Interviewer: An arginine stands out on a strand of our target, a proteinase inhibitor from Pectobacteriaceae, amid threonines, prolines and leucines. The binder is a helical minibinder of 94 residues.

The target sequence is: MKQLIIATLLSALSGGCMASSLRLPSAAELSGQWVLSGAEQHCDIRLNTDVLDGTTWKLAGDTACLQKLLPEAPVGWRPTPDGLTLTQADGSAVAFFSRNRDRYEHKLVDGSVRTLKKKA

The starting binder is: SILEELEKRAERFEEILKKMLKNKVYDRNILLATIEVLIKYAIEKLKVSPDKEFVKRRIKQLEDYKQRLLEDPNEDLENIARVLKVIFKNIKSA

Folding the sequences together gives this model.
């Protein structure tokens, strides 16, 4: 925790990210139909470009399905260069999904994985 | 508390970022100052956050942007301003 914020971890990756991997993707690039998967469940979601809050956009999906896979059913989403945060209405994070090529992955505390992938 | 004070400072810098983005006028030194406040805020947030690894990743991200600003005179300042806004939101909500 406290000691891990320590310079050691922070200094080890100087220059590690490529310039393109640090670009903030637009909402238009990421918008569309997606699937949230895990525990043999699949939930269809839509990432909309309707604004929820200055940096956050609206997410639509089946609340009951989403609550099976995440601690709470998100209603918003917020991109960063390294991933995608699904949020509550007030912008609070529900889960952060790390980007790995075309998949976004979130590891729960028990080690199980949730995956977001845009539909082809 | 120290966390509350740093959050207030970070909110003031977020307002400055909004003005930069609206006016399309960017100041490298102000972006660096913003990053420094966000790192301090994230360090304090780390002490109370239930998701320590997420917050550590935000600190690493901020250090990388700081280094890019210090080393690259052609860095995309608009991109950095936009990224800093979302990083602040992610730290705040952690």
């Amino acid at each position: 925790m406290k000691q891990l914020i320590i310079a050691t971890l922070l200094s080890a990756l100087s220059g590690g990210c490529m310039a393109s991997s640090l670009r903030l993707p637009s909402a238009a690039e990421l918008s569309g139909q997606w699937v949230l998967s895990g525990a043999e469940q699949h939930c269809d979601i839509r990432l909309n470009t309707d604004v929820l809050d200055g940096t956050t956009w609206k997410l639509a999906g089946d609340t009951a399905c989403l609550q099976k896979l995440l601690p709470e059913a998100p209603v918003g989403w917020r991109p960063t260069p390294d991933g995608l945060t699904l949020t509550q209405a007030d912008g609070s994070a529900v889960a952060f999904f790390s980007r790995n090529r075309d998949r976004y992955e979130h590891k729960l505390v028990d080690g199980s994985v949730r995956t977001l992938k845009k539909k082809a | 508390s120290i966390l509350e004070e740093l959050e207030k400072r970070a909110e003031r810098f977020e307002e400055i970022l909004k003005k930069m983005l609206k006016n399309k006028v960017y100041d490298r030194n102000i972006l660096l100052a913003t990053i420094e406040v966000l790192i301090k805020y994230a360090i304090e947030k780390l002490k109370v956050s239930p998701d320590k690894e997420f917050v550590k990743r935000r600190i690493k991200q901020l250090e990388d942007y700081k280094q890019r600003l210090l080393e690259d005179p052609n860095e995309d300042l608009e991109n950095i301003a936009r990224v800093l806004k979302v990083i602040f939101k992610n730290i705040k909500s952690a």

What do we know about this pair?

Designer: Every structure and binding effect we discuss is computed, with nothing measured. The starting binder, our running best for now, has no reliable predicted placement on the target, so its residues have no contacts to assign.

Interviewer: The first design has K24G in a binder loop and V83S in helix 4. What does that do to binding?

Designer: It is predicted to impair binding. Both side chains shrink, but the placement stays uncertain, so no contact explains the loss.

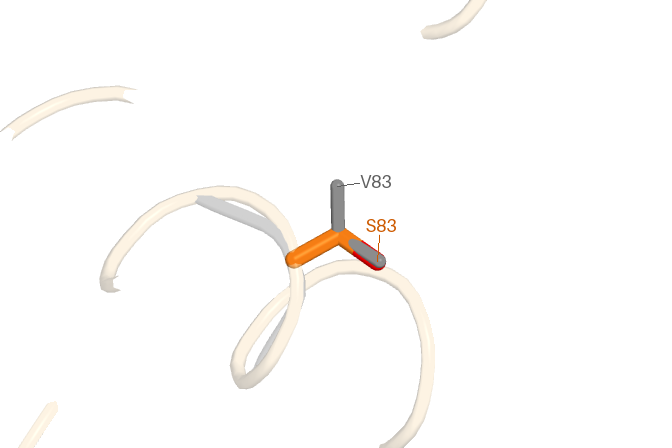
Binder V83S is shown with the old binder laid onto the new pose, old side chain gray and new orange, with no target residue (blue in close-ups) near enough to draw. In every panel, a dashed line is a polar contact in that particular model; the discussion ignores those that don't recur across predictions.

Interviewer: Rate V48I in helix 2 with Q61N in helix 3: helps, hurts, or neutral?

Designer: Hurts, by prediction. Each substitution keeps its chemistry and changes size by one carbon, and no clear binding mode emerges.

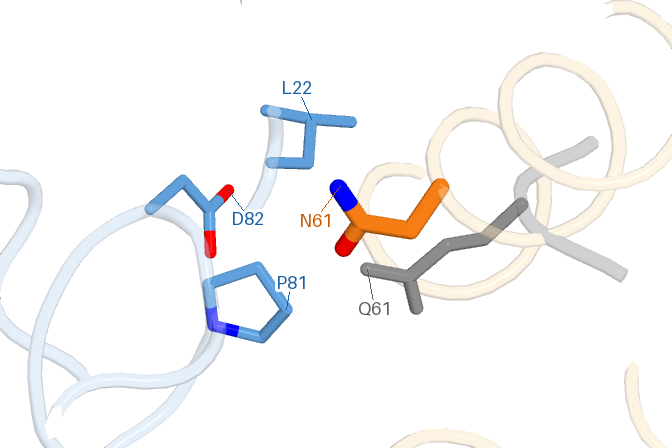
Binder Q61N is shown with target L22, P81 and D82.

Interviewer: With R58L in helix 3 and S93F in helix 4, is the binder a weaker or stronger partner?

Designer: Weaker, it appears from the model. The added hydrophobic surface finds no definite home on the target.

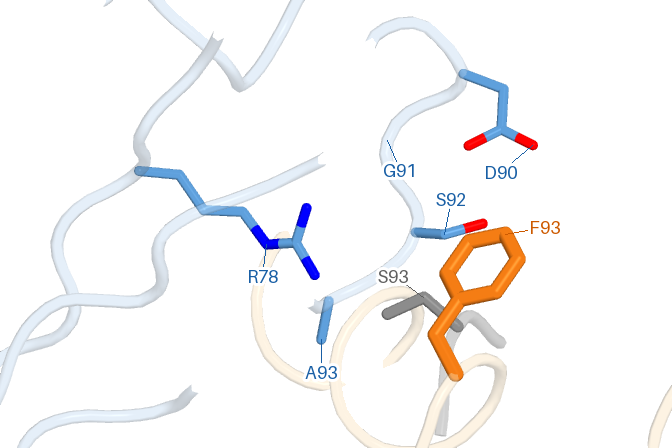
Binder S93F is shown with target R78, D90, G91, S92 and A93.

Interviewer: How does Q61Y with N79I, in helices 3 and 4, compare with the running best?

Designer: It is expected to bind more weakly. Two amides give way to an aromatic ring and a branched hydrocarbon, and the interface remains undefined.

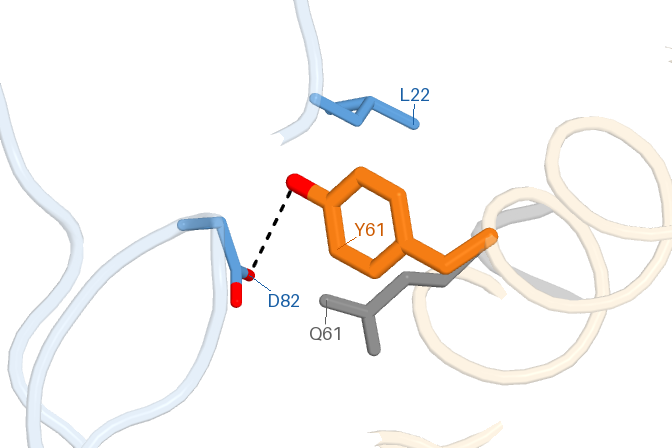
Binder Q61Y is shown with target L22 and D82, the old binder laid onto the new pose.

Interviewer: Would R58K with V86I, in the same two helices, bind weaker or stronger?

Designer: Weaker, the prediction suggests. The positive charge and the branched hydrophobic side chain are both conserved, and without a dependable complex the cause is unclear.

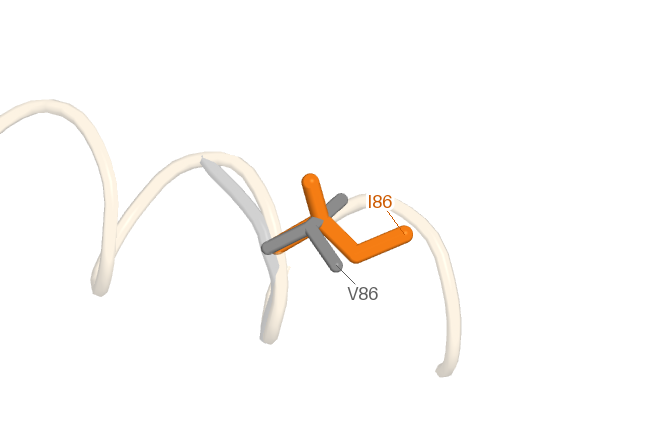
Binder V86I is shown with the old binder laid onto the new pose and no target residue near enough to draw.

Interviewer: Gain, loss or no change from R58K paired with N90Q in helix 4?

Designer: A computed loss. Glutamine carries the neutral amide one carbon farther, but the binder still doesn't settle.

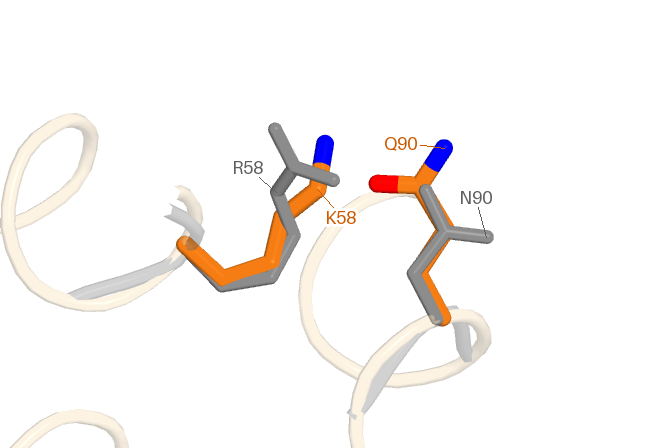
Binder N90Q and R58K are shown with the old binder laid onto the new pose and no target residue in drawing range.

Interviewer: Explain what Y65F in helix 3 and N90V in helix 4 do.

Designer: They impair modelled binding. Both remove hydrogen-bonding groups, though there are no trustworthy contacts to connect with that.

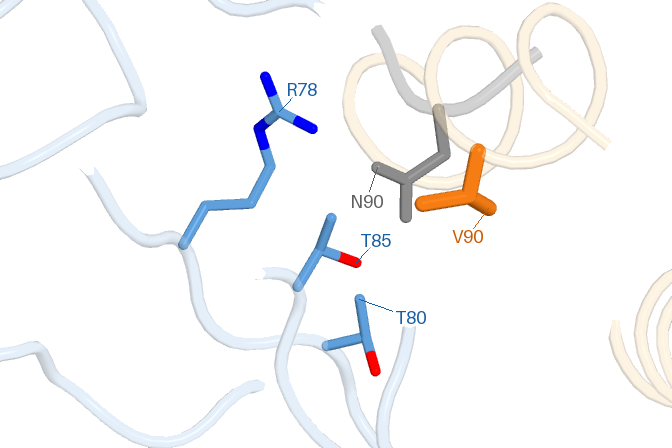
Binder N90V is shown with target R78, T80 and T85.

Interviewer: Does K47F in helix 2 with S93I in helix 4 help, hurt, or neither?

Designer: It is predicted to hurt. Two more polar positions turn hydrophobic, and where the binder sits is still unresolved.

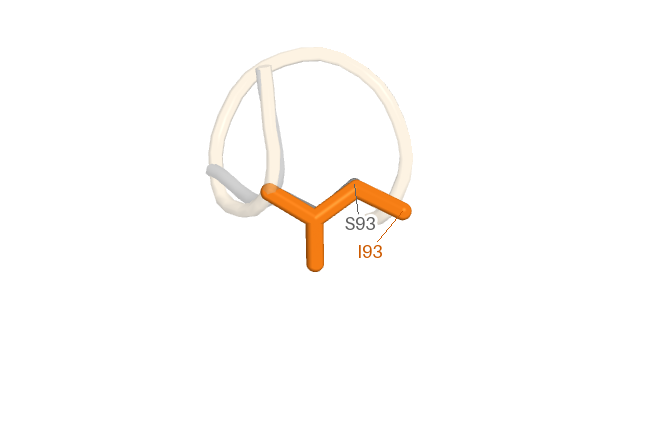
Binder S93I is shown with the old binder laid onto the new pose and no target residue close enough to appear.

Interviewer: Does E53D in helix 3 with V83L in helix 4 make a weaker or stronger partner?

Designer: Weaker, as computed. The shorter acid and larger hydrophobic side chain give no interface to interpret. The starting binder remains the running best.

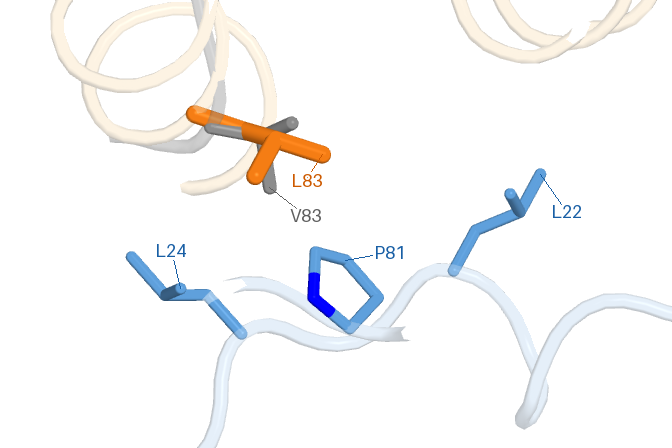
Binder V83L is shown with target L22, L24 and P81.

Interviewer: Describe how V83A with N90E, both in helix 4, binds compared with the running best.

Designer: It is predicted to bind far more tightly, and becomes the running best. The binder now has a defined position. Its E90 forms a salt bridge with target R78, rests against target T80 and T85, and hydrogen-bonds to T85. Binder A83 only grazes target L24 and P81. Plausibly the glutamate anchors the helix while alanine lets it lie close, but the substitutions arrive together, so neither gets sole credit.

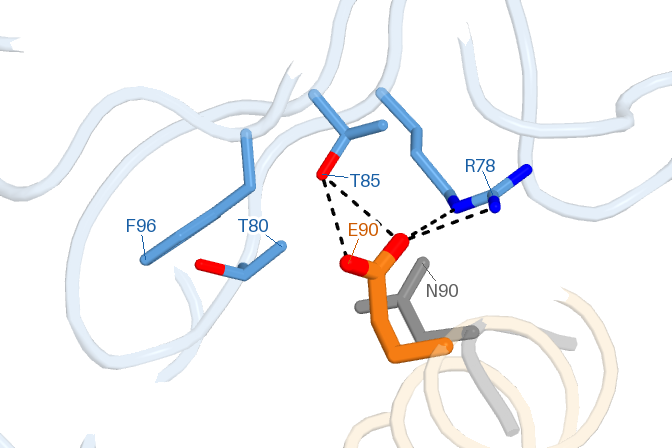
Binder N90E is shown with target R78, T80, T85 and F96.

Interviewer: Now take K89G and E90D in helix 4. Binder K89 brushes target T55 and R78, and E90 engages target R78, T80 and T85. Would this design bind weaker or stronger?

Designer: Far weaker, by prediction, so it is dropped. The defined placement disappears. Aspartate keeps the charge but may be too short to reach the arginine and threonines together, while glycine can destabilize a helix. Either could be responsible.

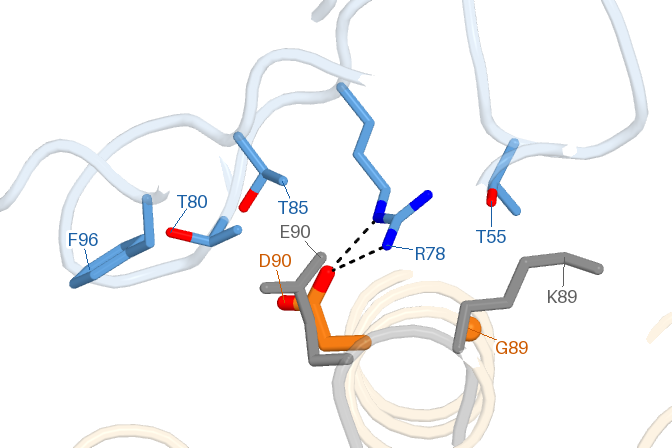
Binder E90D and K89G are shown with target T55, R78, T80, T85 and F96.

Interviewer: Also in helix 4, binder R82 skims target L24, and binder S93 lies against target A93. Gain, loss or no change from R82F with S93V?

Designer: A predicted loss, so neither is kept. F82 rests on target L24, and V93 shifts to target S92. Binder Y65, V86 and K89 gain contacts with target P81, R78 and G91 respectively, but E90 loses its packing against target T85. The extra contacts may come at the cost of a poorer fit around the glutamate.

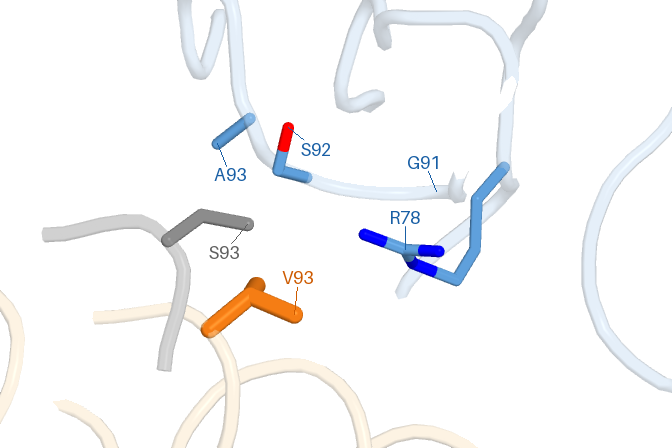
Binder S93V is shown with target R78, G91, S92 and A93.

Interviewer: Binder Y65 in helix 3 leans on target L22 and hydrogen-bonds to its backbone, while binder K85 in helix 4 lies against target T55. What do Y65F and K85I do?

Designer: They enhance predicted binding, and both join the running best. F65 stays against target L22 without the hydrogen bond, and I85 keeps the contact with target T55. Binder R58 gains target F96, while binder D64 and R68 stop packing against L22. Nonpolar side chains may suit the leucine and the threonine's methyl group, though their contributions aren't separated. Y65F also appears in a losing design with N90V, so any benefit probably depends on its surroundings.

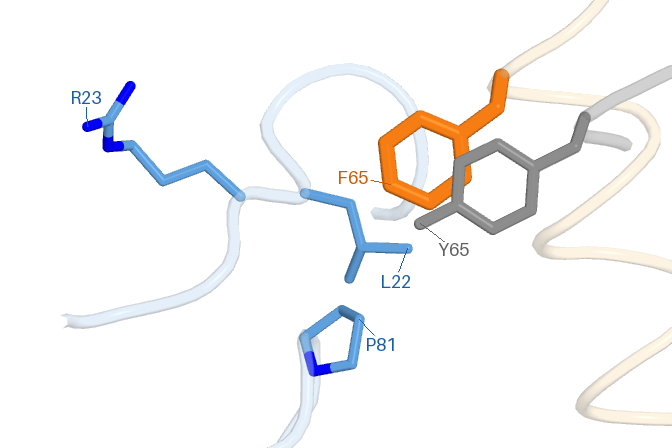
Binder Y65F is shown with target L22, R23 and P81.

Interviewer: Binder D64 in helix 3 contacts target S20, and A83 just reaches target L24 and P81. How do you rate D64E with A83S?

Designer: About neutral in the model, so the running best stands. The longer E64 meets target L22, S83 keeps alanine's light contacts, and binder I85 loses target T55. Serine seems small enough to be tolerated here. The losing design with V83S differs in carrying K24G and lacking E90, among other things, so smallness alone seems insufficient.

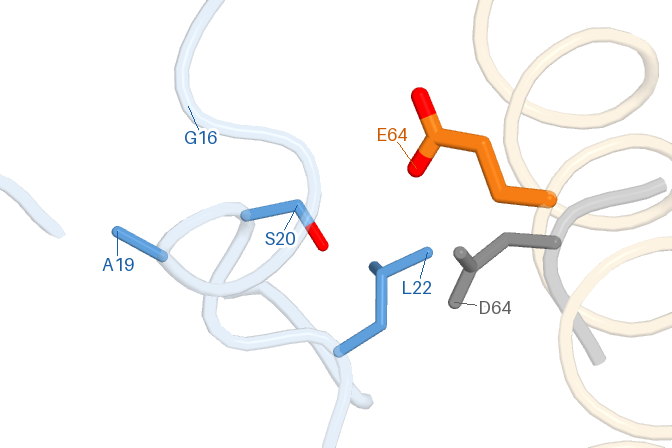
Binder D64E is shown with target G16, A19, S20 and L22.

Interviewer: Binder N79 in helix 4 sits against target R23 and L24 and hydrogen-bonds to the L24 backbone. A83 still grazes target L24 and P81. Is the N79D and A83L design a weaker or stronger partner?

Designer: Far weaker, it appears from the prediction, and it is set aside. D79 holds no lasting target contact, L83 presses against target L24 and P81, and binder R58 loses target F96. Aspartate's side chain cannot donate a hydrogen bond as asparagine's can, and leucine may prop the helix away from the target. The pairing leaves open which matters more.

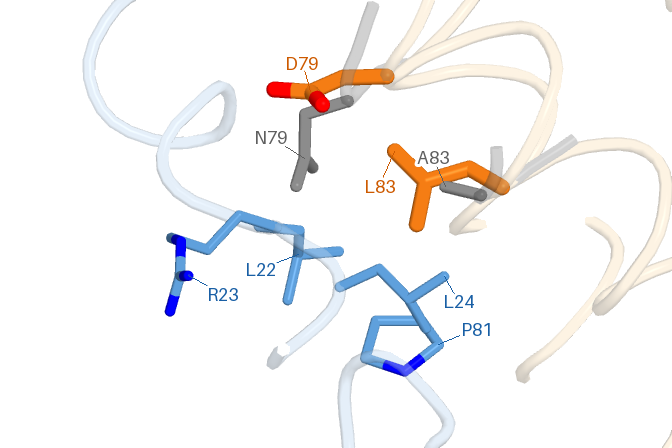
Binder A83L and N79D are shown with target L22, R23, L24 and P81.

Interviewer: In helix 3, binder F54 rests on target F96, while binder Q61 touches target L22 and hydrogen-bonds to target D82. How does F54L with Q61H compare with the running best?

Designer: It is expected to bind more tightly, and both substitutions are kept. L54 still meets target F96, and H61 packs against target L22 and D82 without glutamine's hydrogen bond. The flat histidine ring may fit well between them, or leucine may sit more comfortably on the phenylalanine. The contacts alone don't settle it.

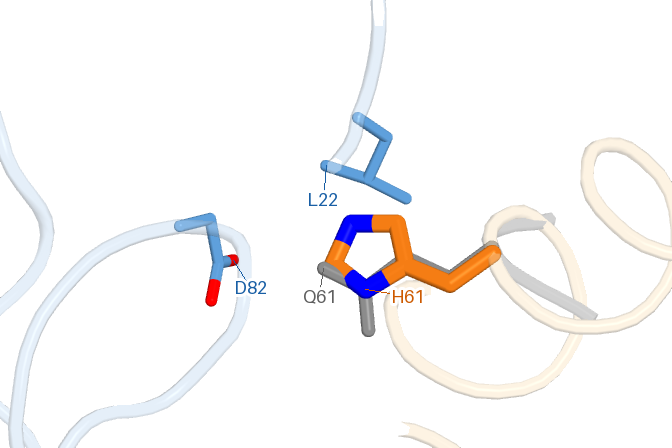
Binder Q61H is shown with target L22 and D82.

Interviewer: Which design is best overall?

Designer: That one, carrying F54L, Q61H, Y65F, V83A, K85I and N90E. It has a confidently modelled interface and is predicted to bind far better than the start.

Its sequence is: SILEELEKRAERFEEILKKMLKNKVYDRNILLATIEVLIKYAIEKLKVSPDKELVKRRIKHLEDFKQRLLEDPNEDLENIARALIVIFKEIKSA

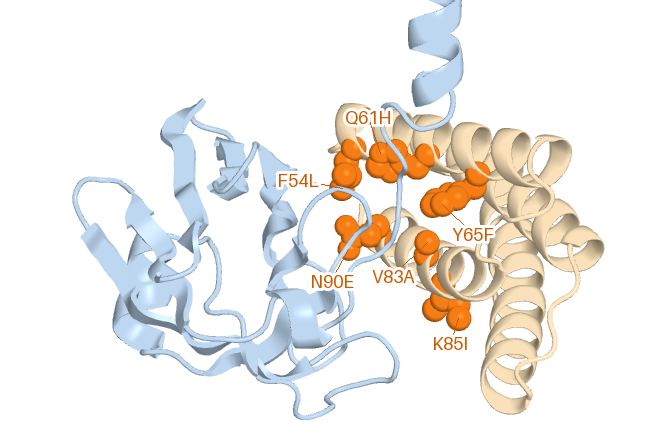
The whole final complex is shown with the target pale blue, the binder pale orange and side chains that differ from the start as orange spheres.

Interviewer: So what does this target want from a binder?

Designer: The predictions favor two helices combining charge pairs with close packing. On binder helix 4, they favor glutamate at 90 for target R78, T80 and T85, a small residue at 83 beside target L24 and P81, and asparagine at 79 for the target's L24 backbone. Hydrophobic binder I85, V86 and I87 between them cover target T55, L24, T80 and P81. Binder K89 lies along target T55 and R78, and binder S93 hydrogen-bonds to the backbone of target A93.

On helix 3, the favored design puts leucine at 54 against target F96, and histidine at 61 and phenylalanine at 65 against target L22. Binder R57 and R58 form salt bridges with target D82, and binder R68 hydrogen-bonds to the target's L22 backbone.

Because substitutions come in pairs, the cautions are inferences. The predictions disfavor a shortened acid at binder position 90 beside glycine at 89, an acid at 79 with bulk at 83, and hydrophobic replacements at 93, even when the design gains contacts elsewhere.